# Mutating an antibody against a GntR family regulator

The target is a GntR family transcriptional regulator from Streptomyces uncialis: MSYGPDDQIERDAPDAPYEQLAEILRARIARGDWKPDRALTAETRLSGEYKLSRPTIRRAIDALVDAGLVYRVPGRGAFVTARGAGGDT

The starting antibody Fv, numbered sequentially along each chain: VH: EVQLVESGGGLVQPGGSLRLSCAASGYDLRHSQINWVRQAPGKGLEWVGDIIIFFGYTNYNQNFKDRFTISRDKSKNTAYLQMNSLRAEDTAVYYCARLVVLKLGQQALGYWGQGTLVTVSS VL: DIQMTQSPSSLSASVGDRVTITCRASESVSGIFGNGLNWFQQKPGKAPKLLIYSASTLQSGVPSRFSGSGSGTDFTLTISSLQPEDFATYYCHQIGKSSAAFGQGTKVEIK

The two are predicted to dock like this:
Amino acid sequence: MSYGPDDQIERDAPDAPYEQLAEILRARIARGDWKPDRALTAETRLSGEYKLSRPTIRRAIDALVDAGLVYRVPGRGAFVTARGAGGDT
Amino acid sequence: EVQLVESGGGLVQPGGSLRLSCAASGYDLRHSQINWVRQAPGKGLEWVGDIIIFFGYTNYNQNFKDRFTISRDKSKNTAYLQMNSLRAEDTAVYYCARLVVLKLGQQALGYWGQGTLVTVSS
Amino acid sequence: DIQMTQSPSSLSASVGDRVTITCRASESVSGIFGNGLNWFQQKPGKAPKLLIYSASTLQSGVPSRFSGSGSGTDFTLTISSLQPEDFATYYCHQIGKSSAAFGQGTKVEIK
């Protein structure tokens, strides 16, 4: 399934919502919406933007962390790694 | 306990092909970055490339990207290294290793398999 | 691509010696809190074992005689008092934007 940075969640699609969001956020990082070592949009705001629960947002971000594209800083949010910023290939 | 297992190594003639597999027990590799690293006999470690299993996103050492392909089977949570046009200098132990993201975004290859030997010889 | 230059290629030392290994990266890769340089130990017939990450942080279970330092492109691994089980080959390693690299290794041999 190919996702672009401006795609929205399709609740009836075969992919789980958190998987769709992880793909969309990866595409947004690759487009440059967030620079290396800069914070992603806050989870509460992402929850509103994508109409997904906070736990679903966290699960998508956790997938990006496991992939090495994003890292968490307690009390400060999630940030793009240098590897994430280079993920155009 | 996380255990990575490489498989598919063996003896192959020059010009031949071989596909290596990397899987895990005790851990779900679905979202992990898996790295392939090789070591020729008596030589150092050489990074071959990596893949994120969920996304299919890959990076390659330039020396290998025209002959080696890294892929995955998302449903089996397995990474593969397809090696084509093999040469004697490709003889090595091939390891897979999992990226871990540590406190404050620090990254290291924290878990390694035992390696699988590939011998390219007539 | 990142290039890692490690020195020396080999050394001979006695139990109790202080050992220093250096690594130079061709470019710096870091975040706000750094992703630094990693150090691995490898014994014959075994997979590499992570010793140090982020240049100076010891992995769990690694003896305190191991230490790492450095930043930017220049890094050092020190073993303050070499023990019999420390005779091995040591590698530095860094993960870059779209690449990764190991140093060529330093073999630490008994004198």

Every structure and binding outcome here is predicted, and none has been measured.

1. Q: What happens with S to E at light position 99, in CDR-L3? A: The modelled interface is about as good as before. The serine hydrogen bonds through its backbone to target R83, while the glutamate makes no lasting contact, despite carrying the opposite charge to arginine. The starting design remains the incumbent, the best design so far and the base for the next step.

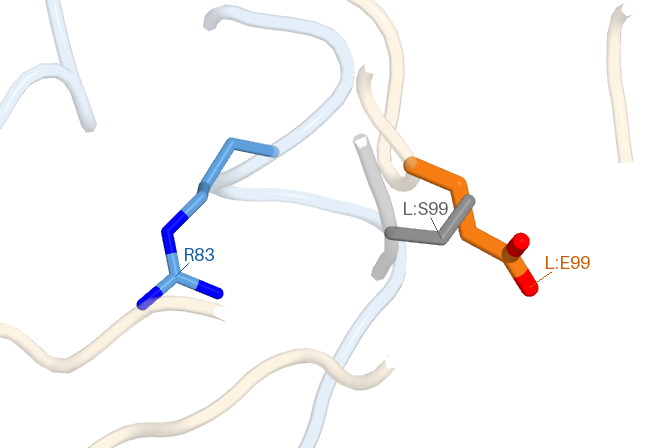
S to E at light 99 beside target R83, with the old side chain gray, the new one orange and target residues blue. The close-ups each come from a single predicted structure, whose polar contacts are dashed; a bond that most other predictions lack is treated as absent in the text.

2. Q: How do V to I at heavy position 101 and G to K at heavy position 105 fare together? A: The modelled interface deteriorates, and both are dropped. In the incumbent's CDR-H3, the valine rests against target V65 and the glycine grazes target Y71. The mutant cannot be placed reliably on the target. Added bulk may be the trouble, but neither mutation can be singled out.

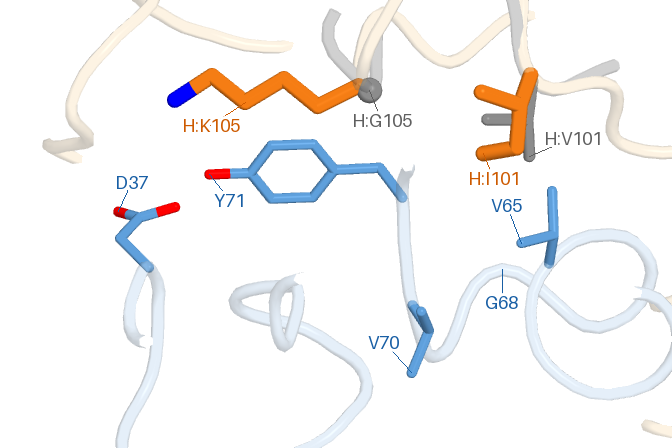
V to I at heavy 101 and G to K at heavy 105, with target D37, V65, G68, V70 and Y71.

3. Q: What does I to P at light position 32, in CDR-L1, do? A: It leaves the modelled interface about level, so the incumbent stays. Isoleucine lies against target D37 and makes a backbone hydrogen bond to it, whereas proline only brushes it. A new salt bridge between heavy framework K74 and target E23 may offset the loss.

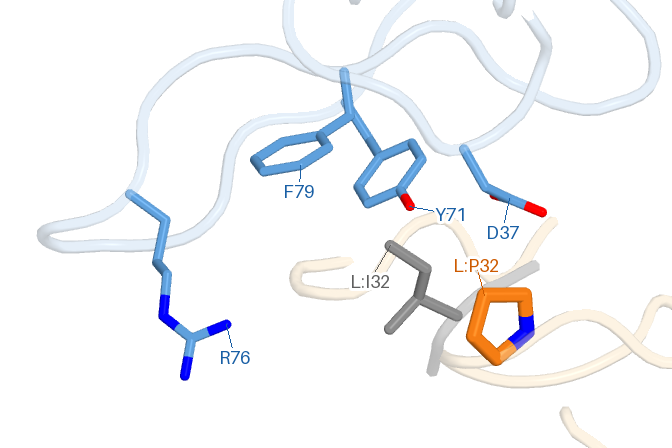
I to P at light 32, with target D37, Y71, R76 and F79.

4. Q: What comes of F to M at heavy position 55 with G to I at heavy position 105? A: The modelled interface deteriorates sharply, and the pair is discarded. The CDR-H2 phenylalanine covers target A22, E23, R26, L64, A67 and L69, but the mutant has no dependable placement from which to read contacts. As in step 2, heavy 105 receives a large side chain, which makes crowding there a suspect without proving it.

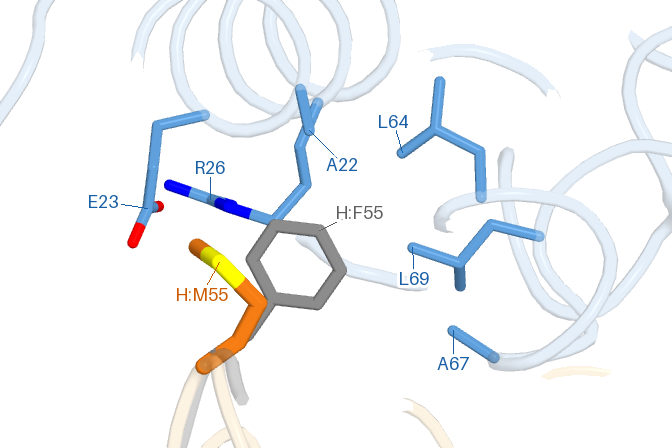
F to M at heavy 55, with the variant laid onto the earlier design's pose beside target A22, E23, R26, L64, A67 and L69.

5. Q: How about G to A at heavy position 105 plus I to R at light position 32? A: Little changes in the modelled interface, and neither is kept. Alanine settles against target Y71, so a methyl group seems to fit. Arginine retains the packing and backbone hydrogen bond with target D37, but brings its positive charge near target R38. A gain and a penalty may cancel, or both may be negligible.

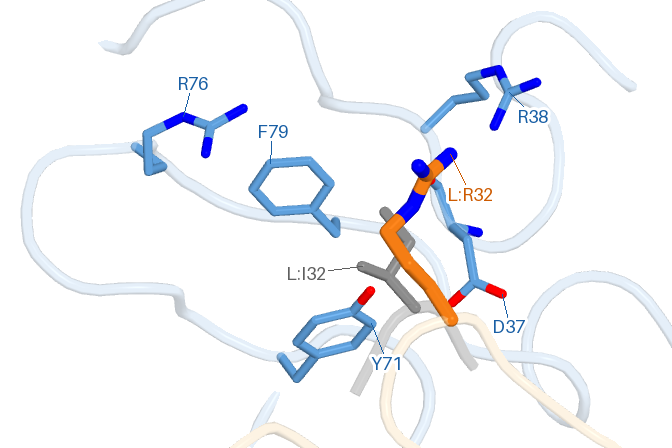
I to R at light 32, with target D37, R38, Y71, R76 and F79.

6. Q: What follows from Q to N at heavy position 33 and K to Q at light position 97? A: The modelled interface improves, and this becomes the incumbent. Heavy 33, in CDR-H1, skims target D66, A67 and R83 both before and after. Light 97, in CDR-L3, stays against target G86 but loses its backbone hydrogen bond to target R83. Removing a positive charge near that arginine could help, though the contacts show no gain and the credit cannot be divided.

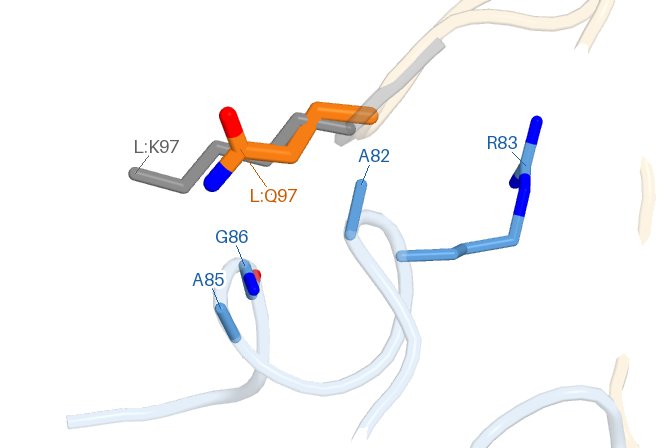
K to Q at light 97, with target A82, R83, A85 and G86.

7. Q: Does I to Y at light position 32 make a difference? A: The modelled interface holds steady, and isoleucine stays. In the current incumbent it only packs against target D37, and tyrosine adds a backbone hydrogen bond to that packing. With proline and arginine also tolerated, this position appears indifferent to its side chain.

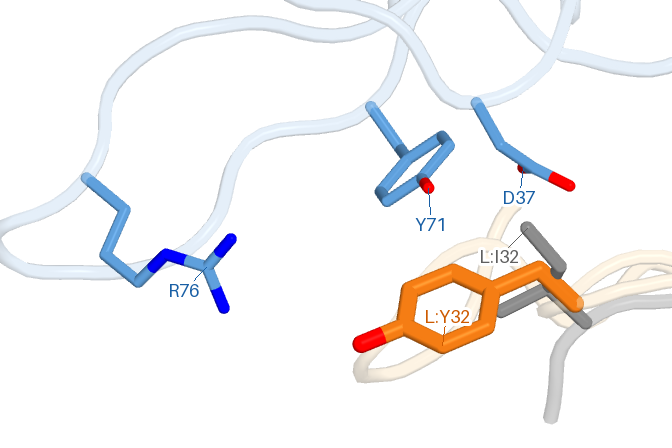
I to Y at light 32, with target D37, Y71 and R76.

8. Q: What is the effect of F to G at heavy position 55? A: The modelled interface improves, and the glycine is carried forward. The ring's broad contact with target A22, E23, R26, L64, A67 and L69 shrinks to a faint touch on E23. Meanwhile heavy H31, in CDR-H1, gains hydrogen bonds to target Y18 and E19 and packs against E19. Removing the ring may let the neighbouring loop sit better on this helix, making up for the lost packing.

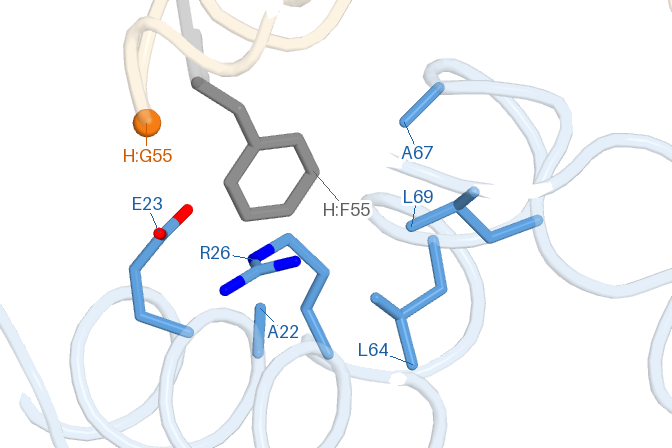
F to G at heavy 55, with target A22, E23, R26, L64, A67 and L69.

9. Q: Where does L to I at heavy position 99, in CDR-H3, lead? A: The modelled interface deteriorates, so leucine stays. It lightly touches target D66, A67 and G68, while isoleucine reaches only D66 and G68, and light F33 gains contact with target D37. These small differences do not explain the result, though branching closer to the backbone might disturb the loop.

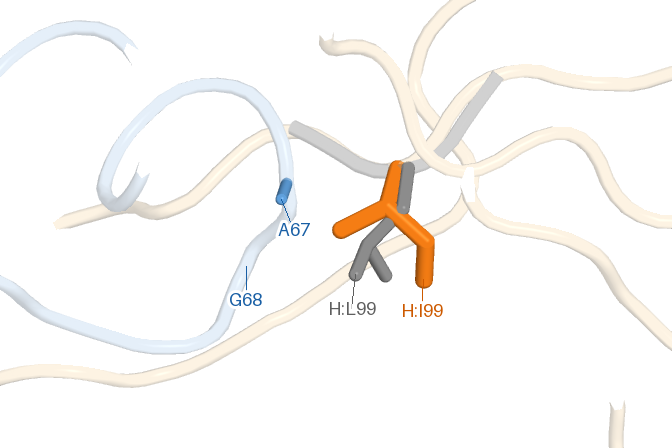
L to I at heavy 99, with target A67 and G68.

10. Q: How does the design respond to F to L at heavy position 54, in CDR-H2? A: Its modelled interface deteriorates, and the incumbent stands. Leucine lies against target E19 and E23 just as phenylalanine does. However, heavy R30 loses its salt bridge to target E19, and heavy H31 gives up its hydrogen bond and packing there while gaining contact with target D66. The flat ring may help hold CDR-H1 in place.

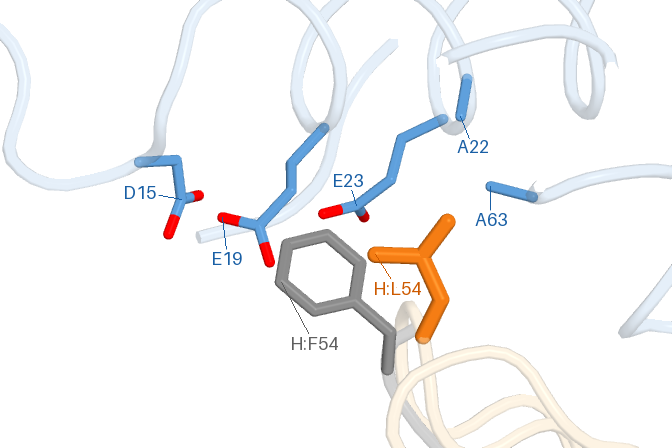
F to L at heavy 54, with target D15, E19, A22, E23 and A63.

11. Q: What about Q to L at heavy position 107, in CDR-H3? A: The modelled interface improves, giving a new incumbent. Glutamine hydrogen bonds to the backbone of target G68, and leucine trades that bond for packing against target G68, T81 and R83. Threonine's methyl group and arginine's carbon chain both offer nonpolar surface, which probably suits leucine better than an amide.

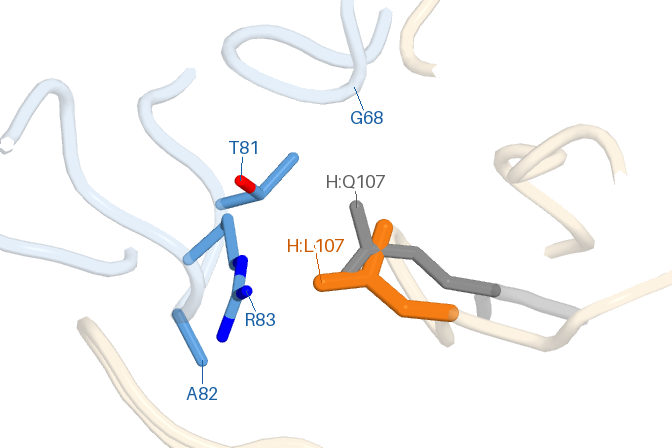
Q to L at heavy 107, with target G68, T81, A82 and R83.

12. Q: What results from G to F at heavy position 55 together with G to D at heavy position 56? A: The modelled interface comes out much the same, and both glycines stay. The restored ring regains its whole patch, from target A22 to L69, while heavy 56 makes no stable contact as either residue. Heavy H31 loses everything it gained on target Y18 and E19 in step 8, suggesting a trade between those contacts and the ring's.

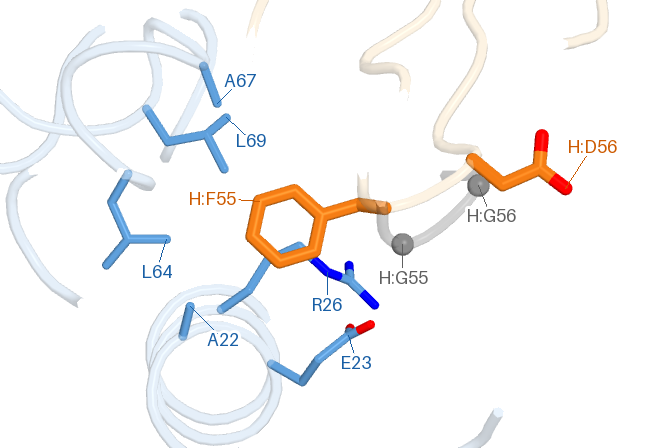
G to F at heavy 55 and G to D at heavy 56, with target A22, E23, R26, L64, A67 and L69.

13. Q: How do Y to N at heavy position 57 and G to F at light position 31 play out? A: The modelled interface is essentially unmoved, and so is the incumbent. The CDR-H2 tyrosine packs against and hydrogen bonds to target E23 and R26, whereas the shorter asparagine keeps only the R26 packing. In CDR-L1, phenylalanine reaches target A82 where glycine had no lasting contact, perhaps compensating.

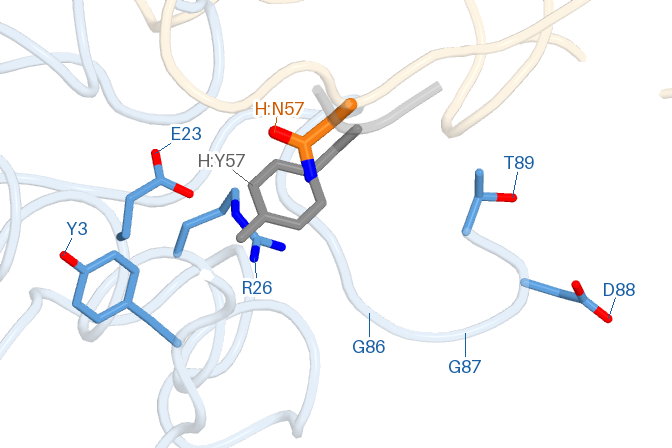
Y to N at heavy 57, with target residues including Y3, E23 and R26.

14. Q: What does G to D at heavy position 56 do alone? A: The modelled interface deteriorates, and the mutation is set aside. Neither residue holds on to the target. Heavy F54 picks up target A22, but heavy Y27 loses a hydrogen bond to target D66, and heavy H31 loses its bond and packing with target E19. Aspartate may reshape CDR-H2, a cost that the ring at heavy 55 could have masked in step 12.

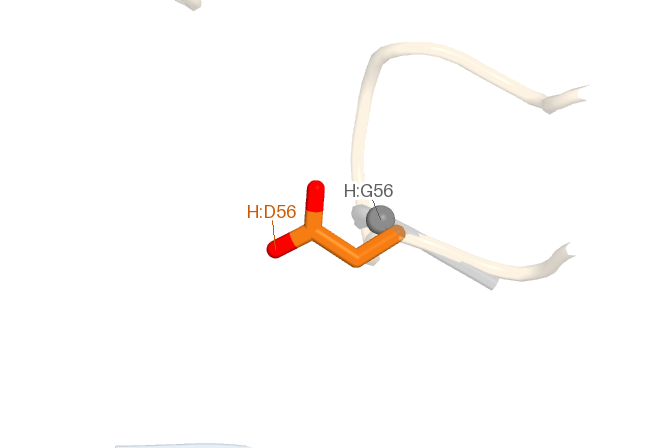
G to D at heavy 56, with no target residue close enough to be drawn.

15. Q: What happens on combining R to V at heavy position 30 with L to V at heavy position 107? A: The modelled interface deteriorates severely, and neither survives. In CDR-H1, valine cannot replace arginine's salt bridge to target E19. At heavy 107, the shorter side chain keeps target R83 but loses G68 and T81. Heavy H31 also lets go of target E19, and heavy Y27 of target D66. New packing by heavy H31, L99 and V101 apparently falls short, and either mutation could be responsible.

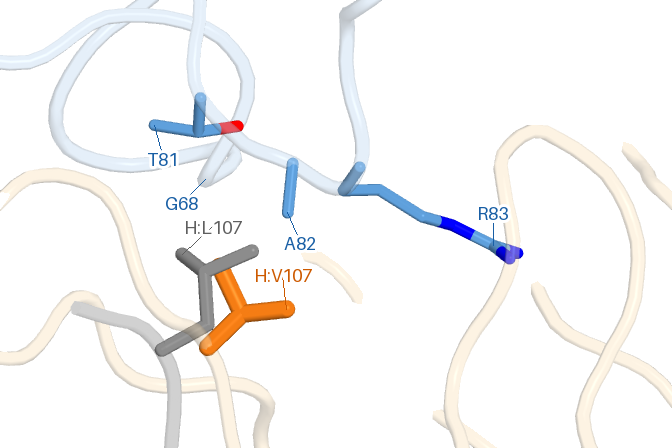
L to V at heavy 107, with target G68, T81, A82 and R83.

16. Q: How do S to T at heavy position 32 and F to I at heavy position 54 turn out? A: There is a large deterioration in the modelled interface, so the incumbent remains. Heavy 32, in CDR-H1, grazes target D66 and A67 either way. Phenylalanine packs against target D15, E19 and E23, but isoleucine merely brushes E19, A22, E23 and A63. Heavy H31 again swaps target E19 for D66, and heavy Y27 loses its bond to D66. The echo of step 10 points to the missing ring, though threonine may contribute.

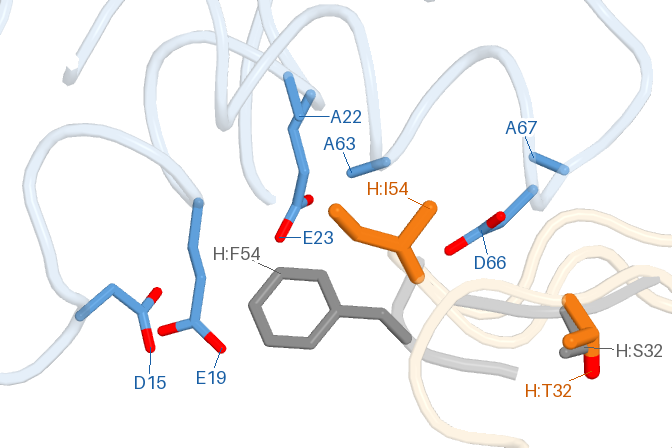
F to I at heavy 54 and S to T at heavy 32, with target D15, E19, A22, E23, A63, D66 and A67.

17. Q: What comes of G to L at heavy position 55 plus L to F at heavy position 104? A: The modelled interface improves, and both join the incumbent. Leucine packs against target E23, which glycine hardly reached. Heavy F54 leaves E23 and gains target A22 and A63, a more nonpolar seat. Heavy H31 loses packing on target E19 but keeps the hydrogen bond, while heavy Y27 loses its bond to target D66. Heavy 104, in CDR-H3, only skims target Y71 as either residue, so CDR-H2 looks the likelier source of the gain, although neither mutation is tested alone.

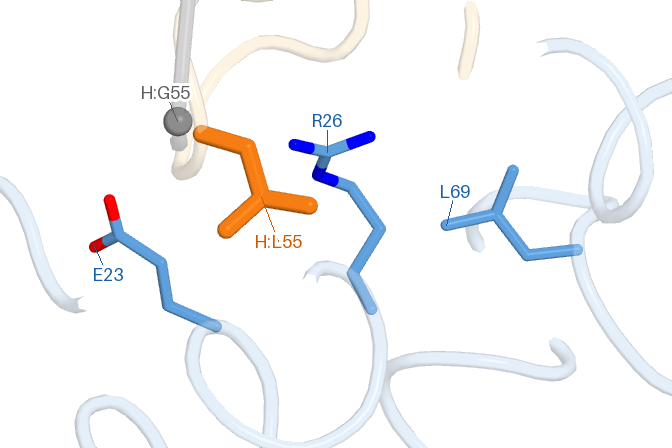
G to L at heavy 55, with target E23, R26 and L69.

18. Q: What is the effect of D to S at heavy position 50, in CDR-H2? A: The modelled interface deteriorates badly, and aspartate stays. Its salt bridge to target R83 disappears, serine finds no stable partner, and the antibody shifts. Heavy L107 loses target R83, heavy H31 its bond to target E19, and light I32 its contact with target P36. New contacts from heavy N33 to target A67 and heavy H31 to target D66 do not make up for this. The charge pair appears to anchor the whole arrangement.

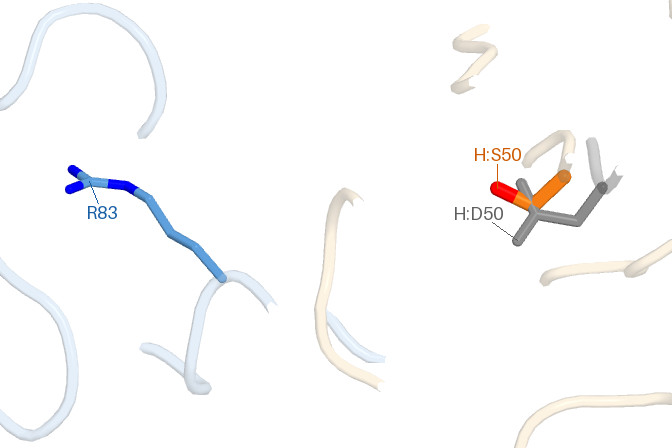
D to S at heavy 50, with target R83.

The best design overall comes from step 17: VH: EVQLVESGGGLVQPGGSLRLSCAASGYDLRHSNINWVRQAPGKGLEWVGDIIIFLGYTNYNQNFKDRFTISRDKSKNTAYLQMNSLRAEDTAVYYCARLVVLKFGQLALGYWGQGTLVTVSS VL: DIQMTQSPSSLSASVGDRVTITCRASESVSGIFGNGLNWFQQKPGKAPKLLIYSASTLQSGVPSRFSGSGSGTDFTLTISSLQPEDFATYYCHQIGQSSAAFGQGTKVEIK

It carries heavy Q to N at 33, F to L at 55, L to F at 104 and Q to L at 107, plus light K to Q at 97. Its modelled interface is confidently placed and much improved over the start.

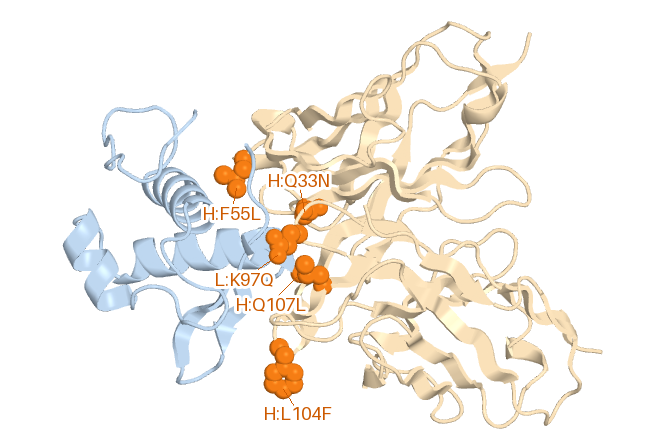
The whole final complex, with the target pale blue, the binder pale orange and side chains that differ from the start as orange spheres.

So what does this target want? The predictions favor a binder that surrounds target R83, with an acid at heavy 50, leucine at heavy 107 and backbone hydrogen bonds from light 96, 97 and 99. Around target E19, they favor arginine at heavy 30 for a salt bridge, histidine at heavy 31 for hydrogen bonds to target Y18 and E19, and an aromatic ring at heavy 54. Heavy I52 supplies nonpolar packing on target A67 and L69. Heavy 55 does well with glycine or, alongside phenylalanine at heavy 104, with leucine, while light 32 is permissive.

The predictions argue against removing the charge at heavy 50, replacing the heavy 54 ring with an aliphatic side chain, and placing isoleucine at heavy 99 or aspartate alone at heavy 56. Large side chains at heavy 105 and valine at heavy 30 or 107 also look risky, though each is seen only alongside another mutation.